Reading a minibinder's interface with a spore coat protein U/FanG domain

Target, a spore coat protein U/FanG domain-containing protein from unclassified Betaproteobacteria: MIRYFTKAAFFVASTFASAAFSASCTVSAPTLNFGSYDPLSFTANDSSTNIVVTCSRTVTTGTENVSYSLSLSAGTGTFSARTMLRGATPLIYNLYTTALRDAASVWGDGTGGSITLSASLRPLNASFSTRTANHALYGRIAPRQDVPVGAYAASVVLTINY

Starting design, a 66-residue minibinder: MYTARIPLYAPYPPERLREELRRLSGAEQDELLRELEAYLEAAEDEAARELFREQIEVAREVRRER

A model of the two together, with the target as the first chain:
């Protein structure tokens, strides 16, 4: 009884990954200005700004549906206690998805007790090749911190995932 | 683009800006000017750029007093 080894046929399984291309999205990177910090004030420094998401079609025919999430890095500090810096001196602040500025709405990357913001756009098509959405970013510097009067600065990275 | 940097600022108190700057050494004033120029370069909207141009102008004026 003779058994031949079958040829090693290289089956190139051409799995065409169905590339569900999302639209091309950009974000505006707004400055959040808290105003000056007075360590003697009993009032928190609350501020807000507006993030604009703009998505455009990547194809010339059909309809594209876009869903995305927005995440923020911690920057300096942690998601529970972000810091602005004046030299080495920290000033504690945070960033929120809602005007309530509560601990459950800390805007981050979904780690460290933070959440991300998810949204969908109305469909992109021949009549609407571009769509925009607005997302408020809420900030708070806690009152009565024992820090020198001065200028404090930070930055965070906004990431859109779509 | 899938990322953007968001600058966050609590600027110097405007009513005390010159007084605070005058308390700095020349080396500290030069470092502050470099910091403000970096903030201006990173700013992505005109309101933020206007803010930092104004502070830079005051800081340069105080620096020239030395």
């Amino acid at each position: 009884m003779i058994r031949y080894f079958t040829k090693a046929a290289f089956f190139v399984a051409s799995t065409f990954a169905s590339a569900a291309f999302s639209a091309s999205c950009t974000v505006s990177a707004p400055t959040l200005n808290f105003g000056s910090y007075d360590p003697l004030s009993f009032t928190a420094n609350d501020s807000s700004t507006n993030i604009v998401v703009t998505c455009s079609r990547t194809v010339t025919t059909g309809t594209e549906n876009v869903s995305y999430s927005l995440s923020l890095s911690a920057g300096t500090g942690t998601f529970s206690a972000r810091t602005m810096l004046r030299g080495a001196t920290p000033l504690i602040y945070n960033l929120y998805t809602t005007a309530l500025r509560d601990a459950a709405s800390v805007w981050g990357d979904g780690t460290g007790g933070s959440i991300t913001l998810s949204a969908s756009l109305r469909p992109l098509n021949a009549s609407f090749s571009t769509r925009t959405a607005n997302h408020a970013l809420y900030g708070r510097i806690a009152p009565r911190q024992d820090v020198p009067v001065g200028a404090y600065a930070a930055s965070v990275v906004l990431t859109i995932n779509y | 683009m899938y990322t953007a940097r968001i600058p966050l600022y609590a600027p110097y108190p405007p009513e005390r800006l010159r007084e605070e700057l005058r308390r700095l050494s020349g080396a500290e004033q030069d470092e502050l000017l470099r910091e403000l120029e970096a903030y201006l370069e990173a700013a992505e909207d005109e309101a933020a750029r206007e803010l930092f141009r104004e502070q830079i102008e005051v800081a340069r004026e105080v620096r020239r007093e030395r």

The site is a groove between the target's strand from Tyr152 to Ile160 and its loop around Leu32 and Phe34. The binder's N-terminal strand lies in it, forming backbone hydrogen bonds to both sides and pointing Ile6 and Leu8 into the target's hydrophobic interior. The binder's helices sit alongside.

All structures and binding effects here are computed predictions, not experimental findings. Each trial mutates the best design so far, called the parent, and is compared with it.

Trial 1. Is complex formation with the target predicted to be favoured or disfavoured by T3D with P14K? Result: Disfavoured. In the parent, the binder's Thr3 rests against the target's Val157 and Thr159, while its Pro14, in the first helix, just grazes the target's Ser36. The mutant cannot be placed reliably, so its contacts are unknown. Aspartate suits a strand less well than threonine does, and losing a proline may loosen the start of the helix, but either mutation could be responsible. The starting design remains the parent.

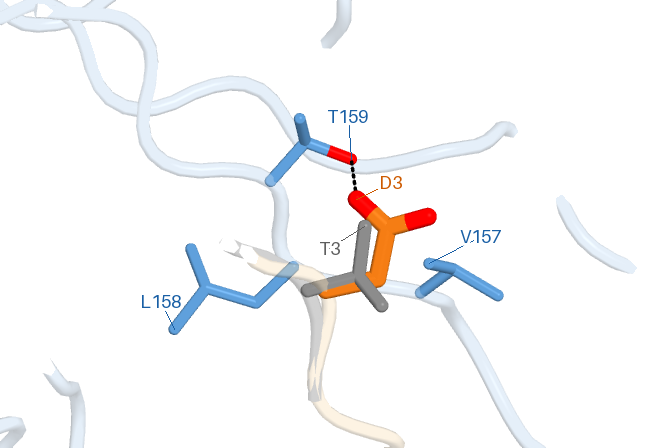
T3D beside the target's Val157, Leu158 and Thr159, with the old side chain in gray, the new one in orange and the target's residues in blue. These views use one predicted model apiece and draw its polar contacts as dashes; the description keeps to bonds found in a majority of the models.

Trial 2. What is the predicted effect of Y12P with L51Q on binding? Result: Neutral. At binder position 12, in the loop after the strand, proline lies against the target's Gly150 and Ala151 as tyrosine did, which suggests the aromatic ring adds little in this arrangement. At position 51, in the third helix, glutamine only brushes the target's Asn33, as leucine did. The binder's Glu20 gains a salt bridge to the target's Arg86, while its Tyr9 and Tyr39 lose packing contacts. Neither mutation is kept.

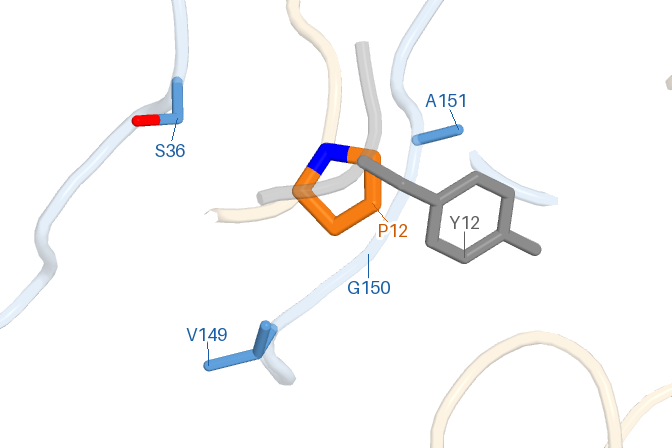
Y12P with the target's Ser36, Val149, Gly150 and Ala151.

Trial 3. Should I expect A48V to leave binding intact, or change it? Result: Leave it intact, by the prediction. The binder's Ala48, in the third helix, sits against the target's Thr31. Valine is larger yet makes only slight contact there, and the binder's Asp45 loses its hydrogen bond to the backbone of that threonine. The extra bulk seems to find nothing to fill in this parent, which stays as it is.

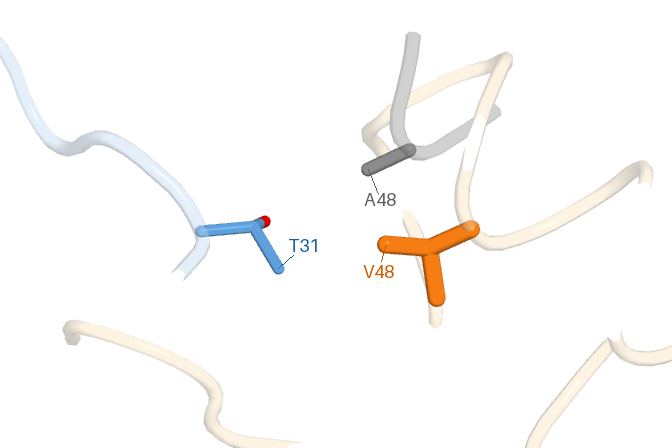
A48V next to the target's Thr31.

Trial 4. Is the modelled complex favoured or disfavoured by Y9S with E44M? Result: Disfavoured. The binder's Tyr9 lies across the target's Thr31 and Ala153, with its backbone bonded to the target's Leu32 and Phe34. The binder's Glu44, in a loop, has no consistent contact. No dependable structure emerges for the mutant complex. Serine cannot cover the surface a tyrosine ring does, making Y9S the likelier cause, though it is not tested alone. Both mutations are dropped.

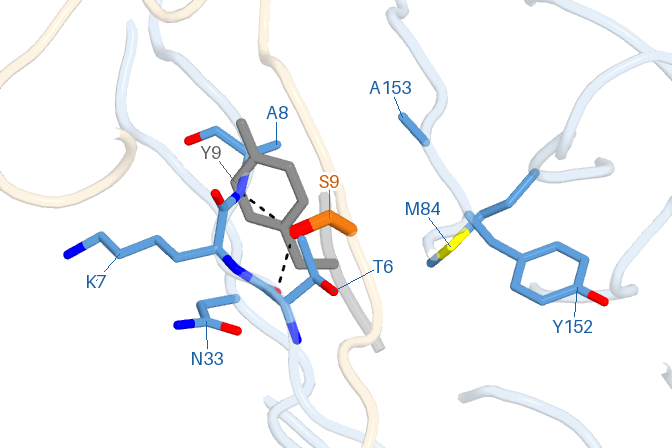
Y9S with target residues including Asn33, Met84, Tyr152 and Ala153.

Trial 5. What effect do R5K and E44H have on computed binding? Result: Neutral. The binder's Arg5, on the strand, leans on the target's Ser155. Lysine keeps the charge but only skims the target's Ala29 and Val156. Histidine at binder position 44 just reaches the same Ala29, and the binder's Asp45 again loses its bond to the target's Thr31. These peripheral contacts appear to matter little, and the parent is unchanged.

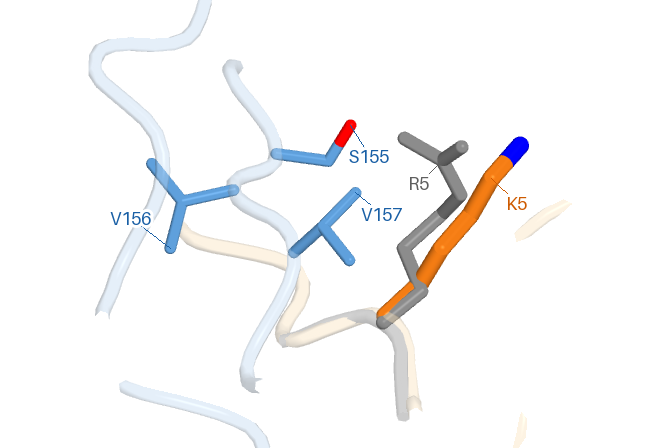
R5K beside the target's Ser155, Val156 and Val157.

Trial 6. Should I expect I6V to preserve predicted binding, or change it? Result: Preserve it. The binder's Ile6 reaches in to the target's Ile51, Leu137 and Leu158. Valine, one carbon shorter, keeps the Leu158 contact and meets the target's Pro30 and Val156 in place of the other two. The backbone bond to Val156 survives. Both side chains are branched, hydrophobic and at home in a strand, which probably explains the tolerance. Isoleucine stays.

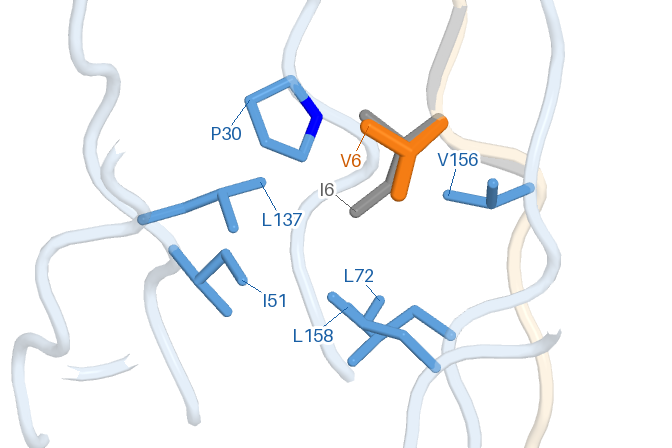
I6V among the target's Pro30, Ile51, Leu137, Val156 and Leu158.

Trial 7. Is complex formation predicted to be favoured or disfavoured by Y2K with A4E? Result: Neither; it is about the same. The binder's Tyr2 and Ala4 engage the target's Ile160 and Leu158 through backbone hydrogen bonds, and lysine and glutamate keep these. Lysine also bonds to the backbone of the target's Cys25. Main-chain pairing seems to be what counts at these positions, leaving room for quite different side chains. The mutations are not carried forward.

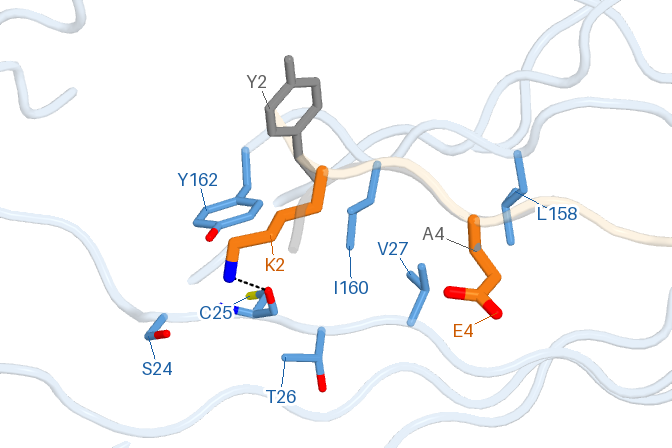
Y2K and A4E with the target's Cys25, Val27, Leu158 and Ile160.

Trial 8. What is the modelled effect of R5K with L51E on binding? Result: Neutral. Lysine at binder position 5 again trades arginine's packing against the target's Ser155 for glancing contacts. Glutamate at position 51 forms a hydrogen bond with the target's Asn33, which leucine cannot do, while the binder's Asp45 loses its bond to the target's Thr31. The changes may offset each other, or all be minor. The parent stands.

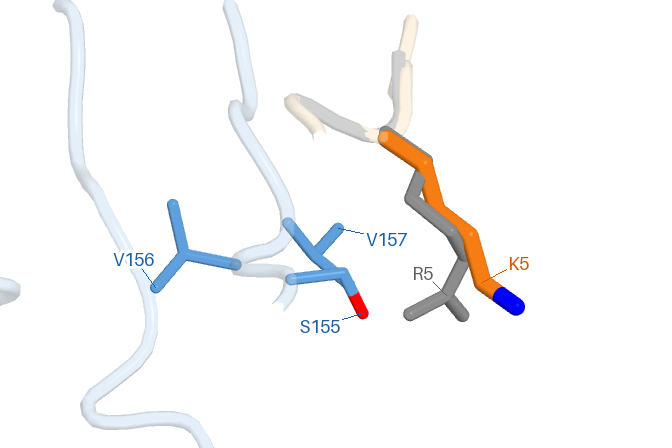
R5K with the target's Ser155, Val156 and Val157.

Trial 9. Should I expect E44Q to leave binding intact, or change it? Result: Leave it intact, as computed. Swapping the binder's glutamate for its uncharged amide brings only faint contact with the target's Ala29 and Thr31, where there was no lasting contact before. Position 44 thus accepts histidine and glutamine, which adds to the suspicion that Y9S caused the loss in trial 4. Glutamate is retained.

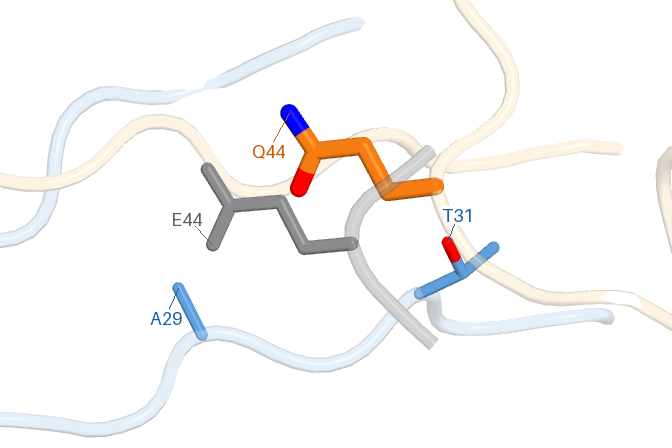
E44Q near the target's Ala29 and Thr31.

Trial 10. Is the predicted complex favoured or disfavoured by Y2N with R5T? Result: Favoured. Asparagine at binder position 2 keeps tyrosine's backbone pairing with the target's Ile160. Threonine at position 5 lightly meets the target's Ser155, Val156 and Val157, where arginine leaned on Ser155. The binder's Asp45 and Ala48 lose contacts with the target's Thr31. The contacts do not explain the gain. Threonine's preference for strands might help, but the two mutations cannot be separated. This design becomes the parent.

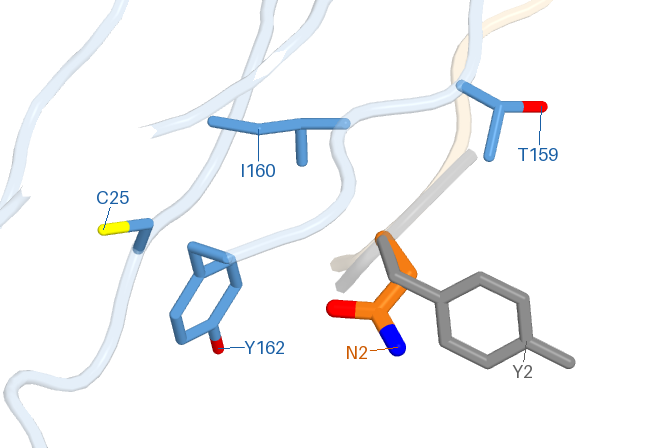
Y2N with the target's Cys25, Thr159, Ile160 and Tyr162.

Trial 11. What is the predicted effect of M1Q with P11A on binding? Result: Positive, and large. The binder's Met1 hardly reaches the target's Ile160, whereas glutamine lies against the target's Thr159 and hydrogen-bonds to its Asn161. At the strand's other end, the binder's Pro11 rests on the target's Gly35. Alanine forms backbone bonds with the target's Gly35 and Tyr37 and contacts its Ala151. The binder's Tyr12 shifts from the target's Gly150 to its Pro39 and Pro148, and bonds to the backbone of its Val147. Proline has no backbone NH to donate, so replacing it plausibly lets the pairing run further, although M1Q may share the credit. Both mutations pass into the new parent.

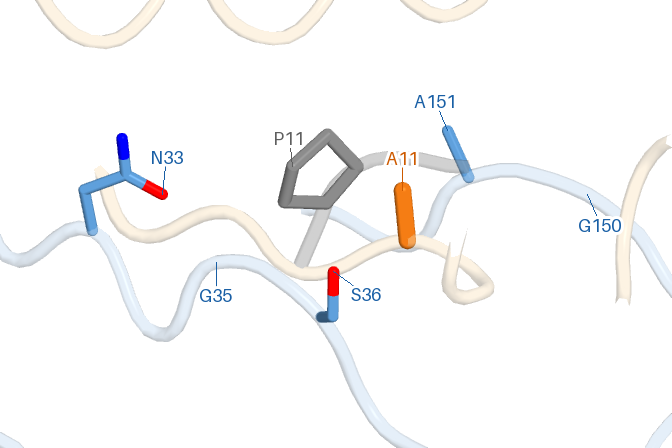
P11A with the target's Gly35, Ser36, Gly150 and Ala151.

Trial 12. Should I expect L8Q to leave modelled binding intact, or change it? Result: Leave it intact. The binder's Leu8 fills a pocket lined by the target's Leu32, Phe34, Tyr93, Leu95 and Val156. Glutamine loses touch with Leu95, Ser155 and Val156 of the target, but hydrogen-bonds to its Tyr93 and keeps the backbone bond to its Ala154. Burying an amide is usually costly, and the tyrosine partner may compensate. Leucine stays in the parent.

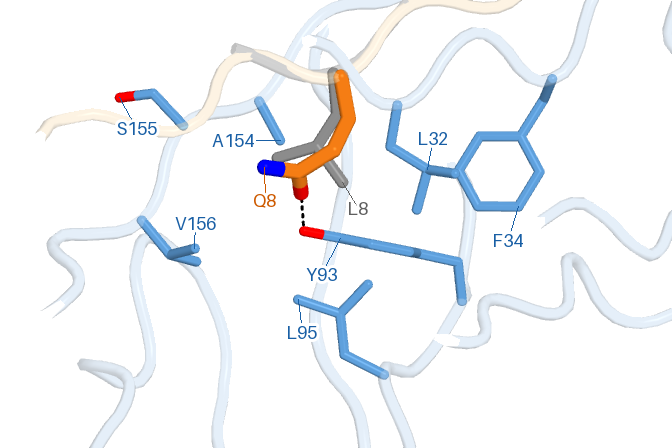
L8Q among the target's Leu32, Phe34, Tyr93, Leu95 and Val156.

Trial 13. Is complex formation predicted to be favoured or disfavoured by A11P with Y12P? Result: Strongly disfavoured. Proline at binder position 11 rests on the target's Gly35 but lacks alanine's backbone bonds to Gly35 and Tyr37. Proline at 12 gives up tyrosine's contacts with the target's Pro39 and Pro148 and its bonds to the backbone of Val147 and Val149, lying instead along Val149 to Ala151. The binder's Pro13 and Arg16 also lose contact with the target's Asp38 and Leu40, respectively. Y12P was tolerated in trial 2, before this network existed, so the cost probably comes from dismantling it. How that cost divides between the mutations is unknown, and neither is kept.

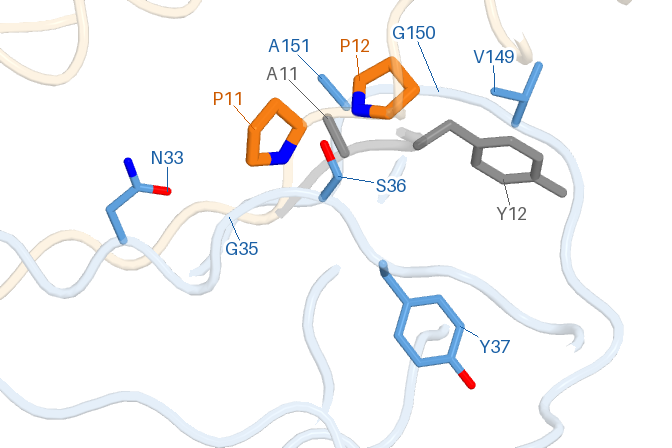
A11P and Y12P with the target's Gly35, Tyr37, Val149 and Ala151.

Trial 14. What is the computed effect of A48V on binding to the current parent's target site? Result: Positive. The binder's Ala48 now only grazes the target's Thr31 and Asn33, and valine settles against Asn33. This comes despite the binder's Ala47 losing a hydrogen bond to that asparagine and its Ala11 losing contact with the target's Ala151. The same mutation was neutral in trial 3, so the intervening mutations may have placed the helix where a larger side chain is useful. A48V joins the parent.

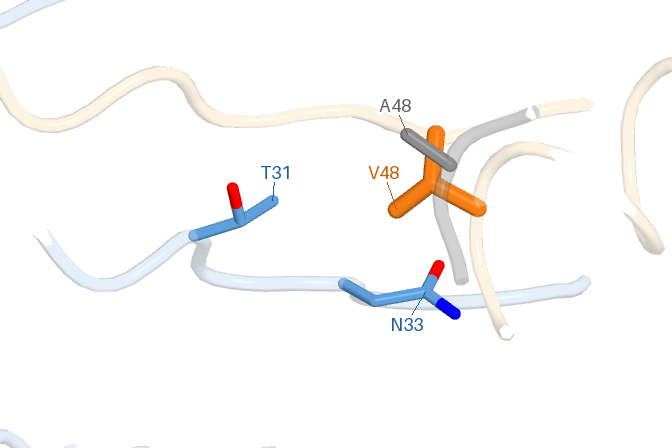
A48V beside the target's Thr31 and Asn33.

Trial 15. Should I expect P7L with P13Q to leave binding intact, or change it? Result: Leave it intact, in the prediction. Leucine at binder position 7 loses proline's contact with the target's Thr31 but keeps the backbone bond to its Leu32. Glutamine at 13 stays against the target's Ser36 and Asp38, and swaps proline's packing against its Tyr37 for a backbone bond. Removing prolines is evidently no general recipe, even when a hydrogen bond is gained. Both prolines remain.

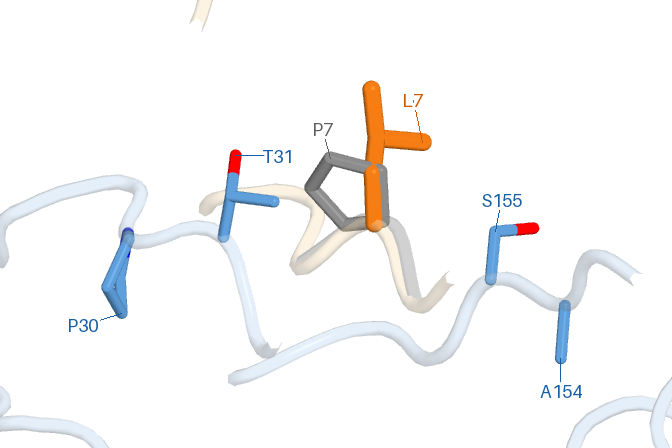
P7L with the target's Pro30, Thr31, Ala154 and Ser155.

Trial 16. Is the modelled complex favoured or disfavoured by L36F with L51Q? Result: Favoured. The binder's Leu36, in the second helix, scarcely reaches the target's Ala151, while phenylalanine covers both Gly150 and Ala151. Such small residues leave a flat surface that suits a ring. Glutamine at binder position 51 keeps leucine's contact with the target's Gly35 and adds hydrogen bonds to that residue's backbone and to the target's Asn33. The binder's Ala11 also regains contact with Ala151. L51Q was part of a neutral pair in trial 2, where it made no such bonds, and neither mutation is isolated here. Both are kept.

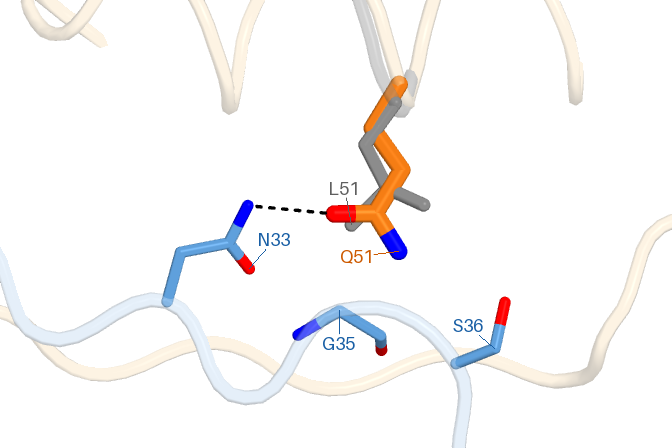
L51Q with the target's Asn33, Gly35 and Ser36.

The design from trial 16 is the best overall, carrying M1Q, Y2N, R5T, P11A, L36F, A48V and L51Q. Its interface is modelled with confidence, and it is predicted to bind far better than the starting design.

Final design: QNTATIPLYAAYPPERLREELRRLSGAEQDELLREFEAYLEAAEDEAVREQFREQIEVAREVRRER

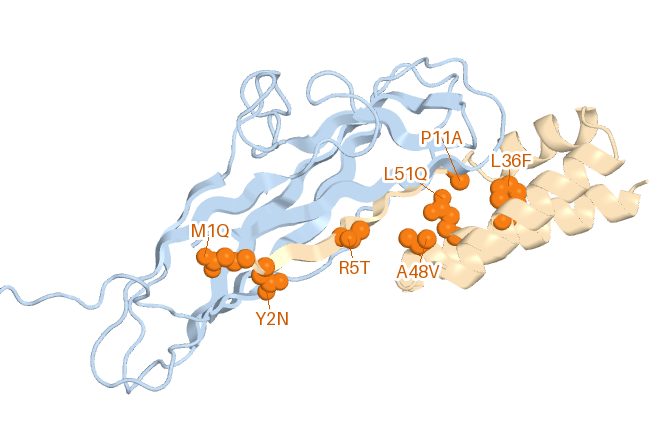
The final complex, with the target in pale blue, the binder in pale orange and the side chains that differ from the start as orange spheres.

The predictions favour, above all, a binder strand that pairs with the target's Tyr152 to Ile160 on one side and continues from Leu32 to Tyr37 on the other. Along it, they favour a branched hydrophobic residue at binder position 6 and leucine at 8, although glutamine is tolerated there. The best design also has threonine at 3 and 5, a tyrosine ring at 9, alanine with its free backbone NH at 11, and tyrosine at 12 reaching the target's Pro39 and Pro148. Positions 2, 4 and 44 accept varied side chains.

From the binder's helices, the predictions favour valine at 48 against the target's Asn33, and the combination of an aromatic ring at 36 over the target's Gly150 and Ala151 with a hydrogen-bonding amide at 51. They argue most strongly against prolines at 11 and 12 once the longer pairing has formed. Aspartate at 3 with lysine at 14, and serine at 9 with methionine at 44, are also best avoided, though each is judged only as a pair.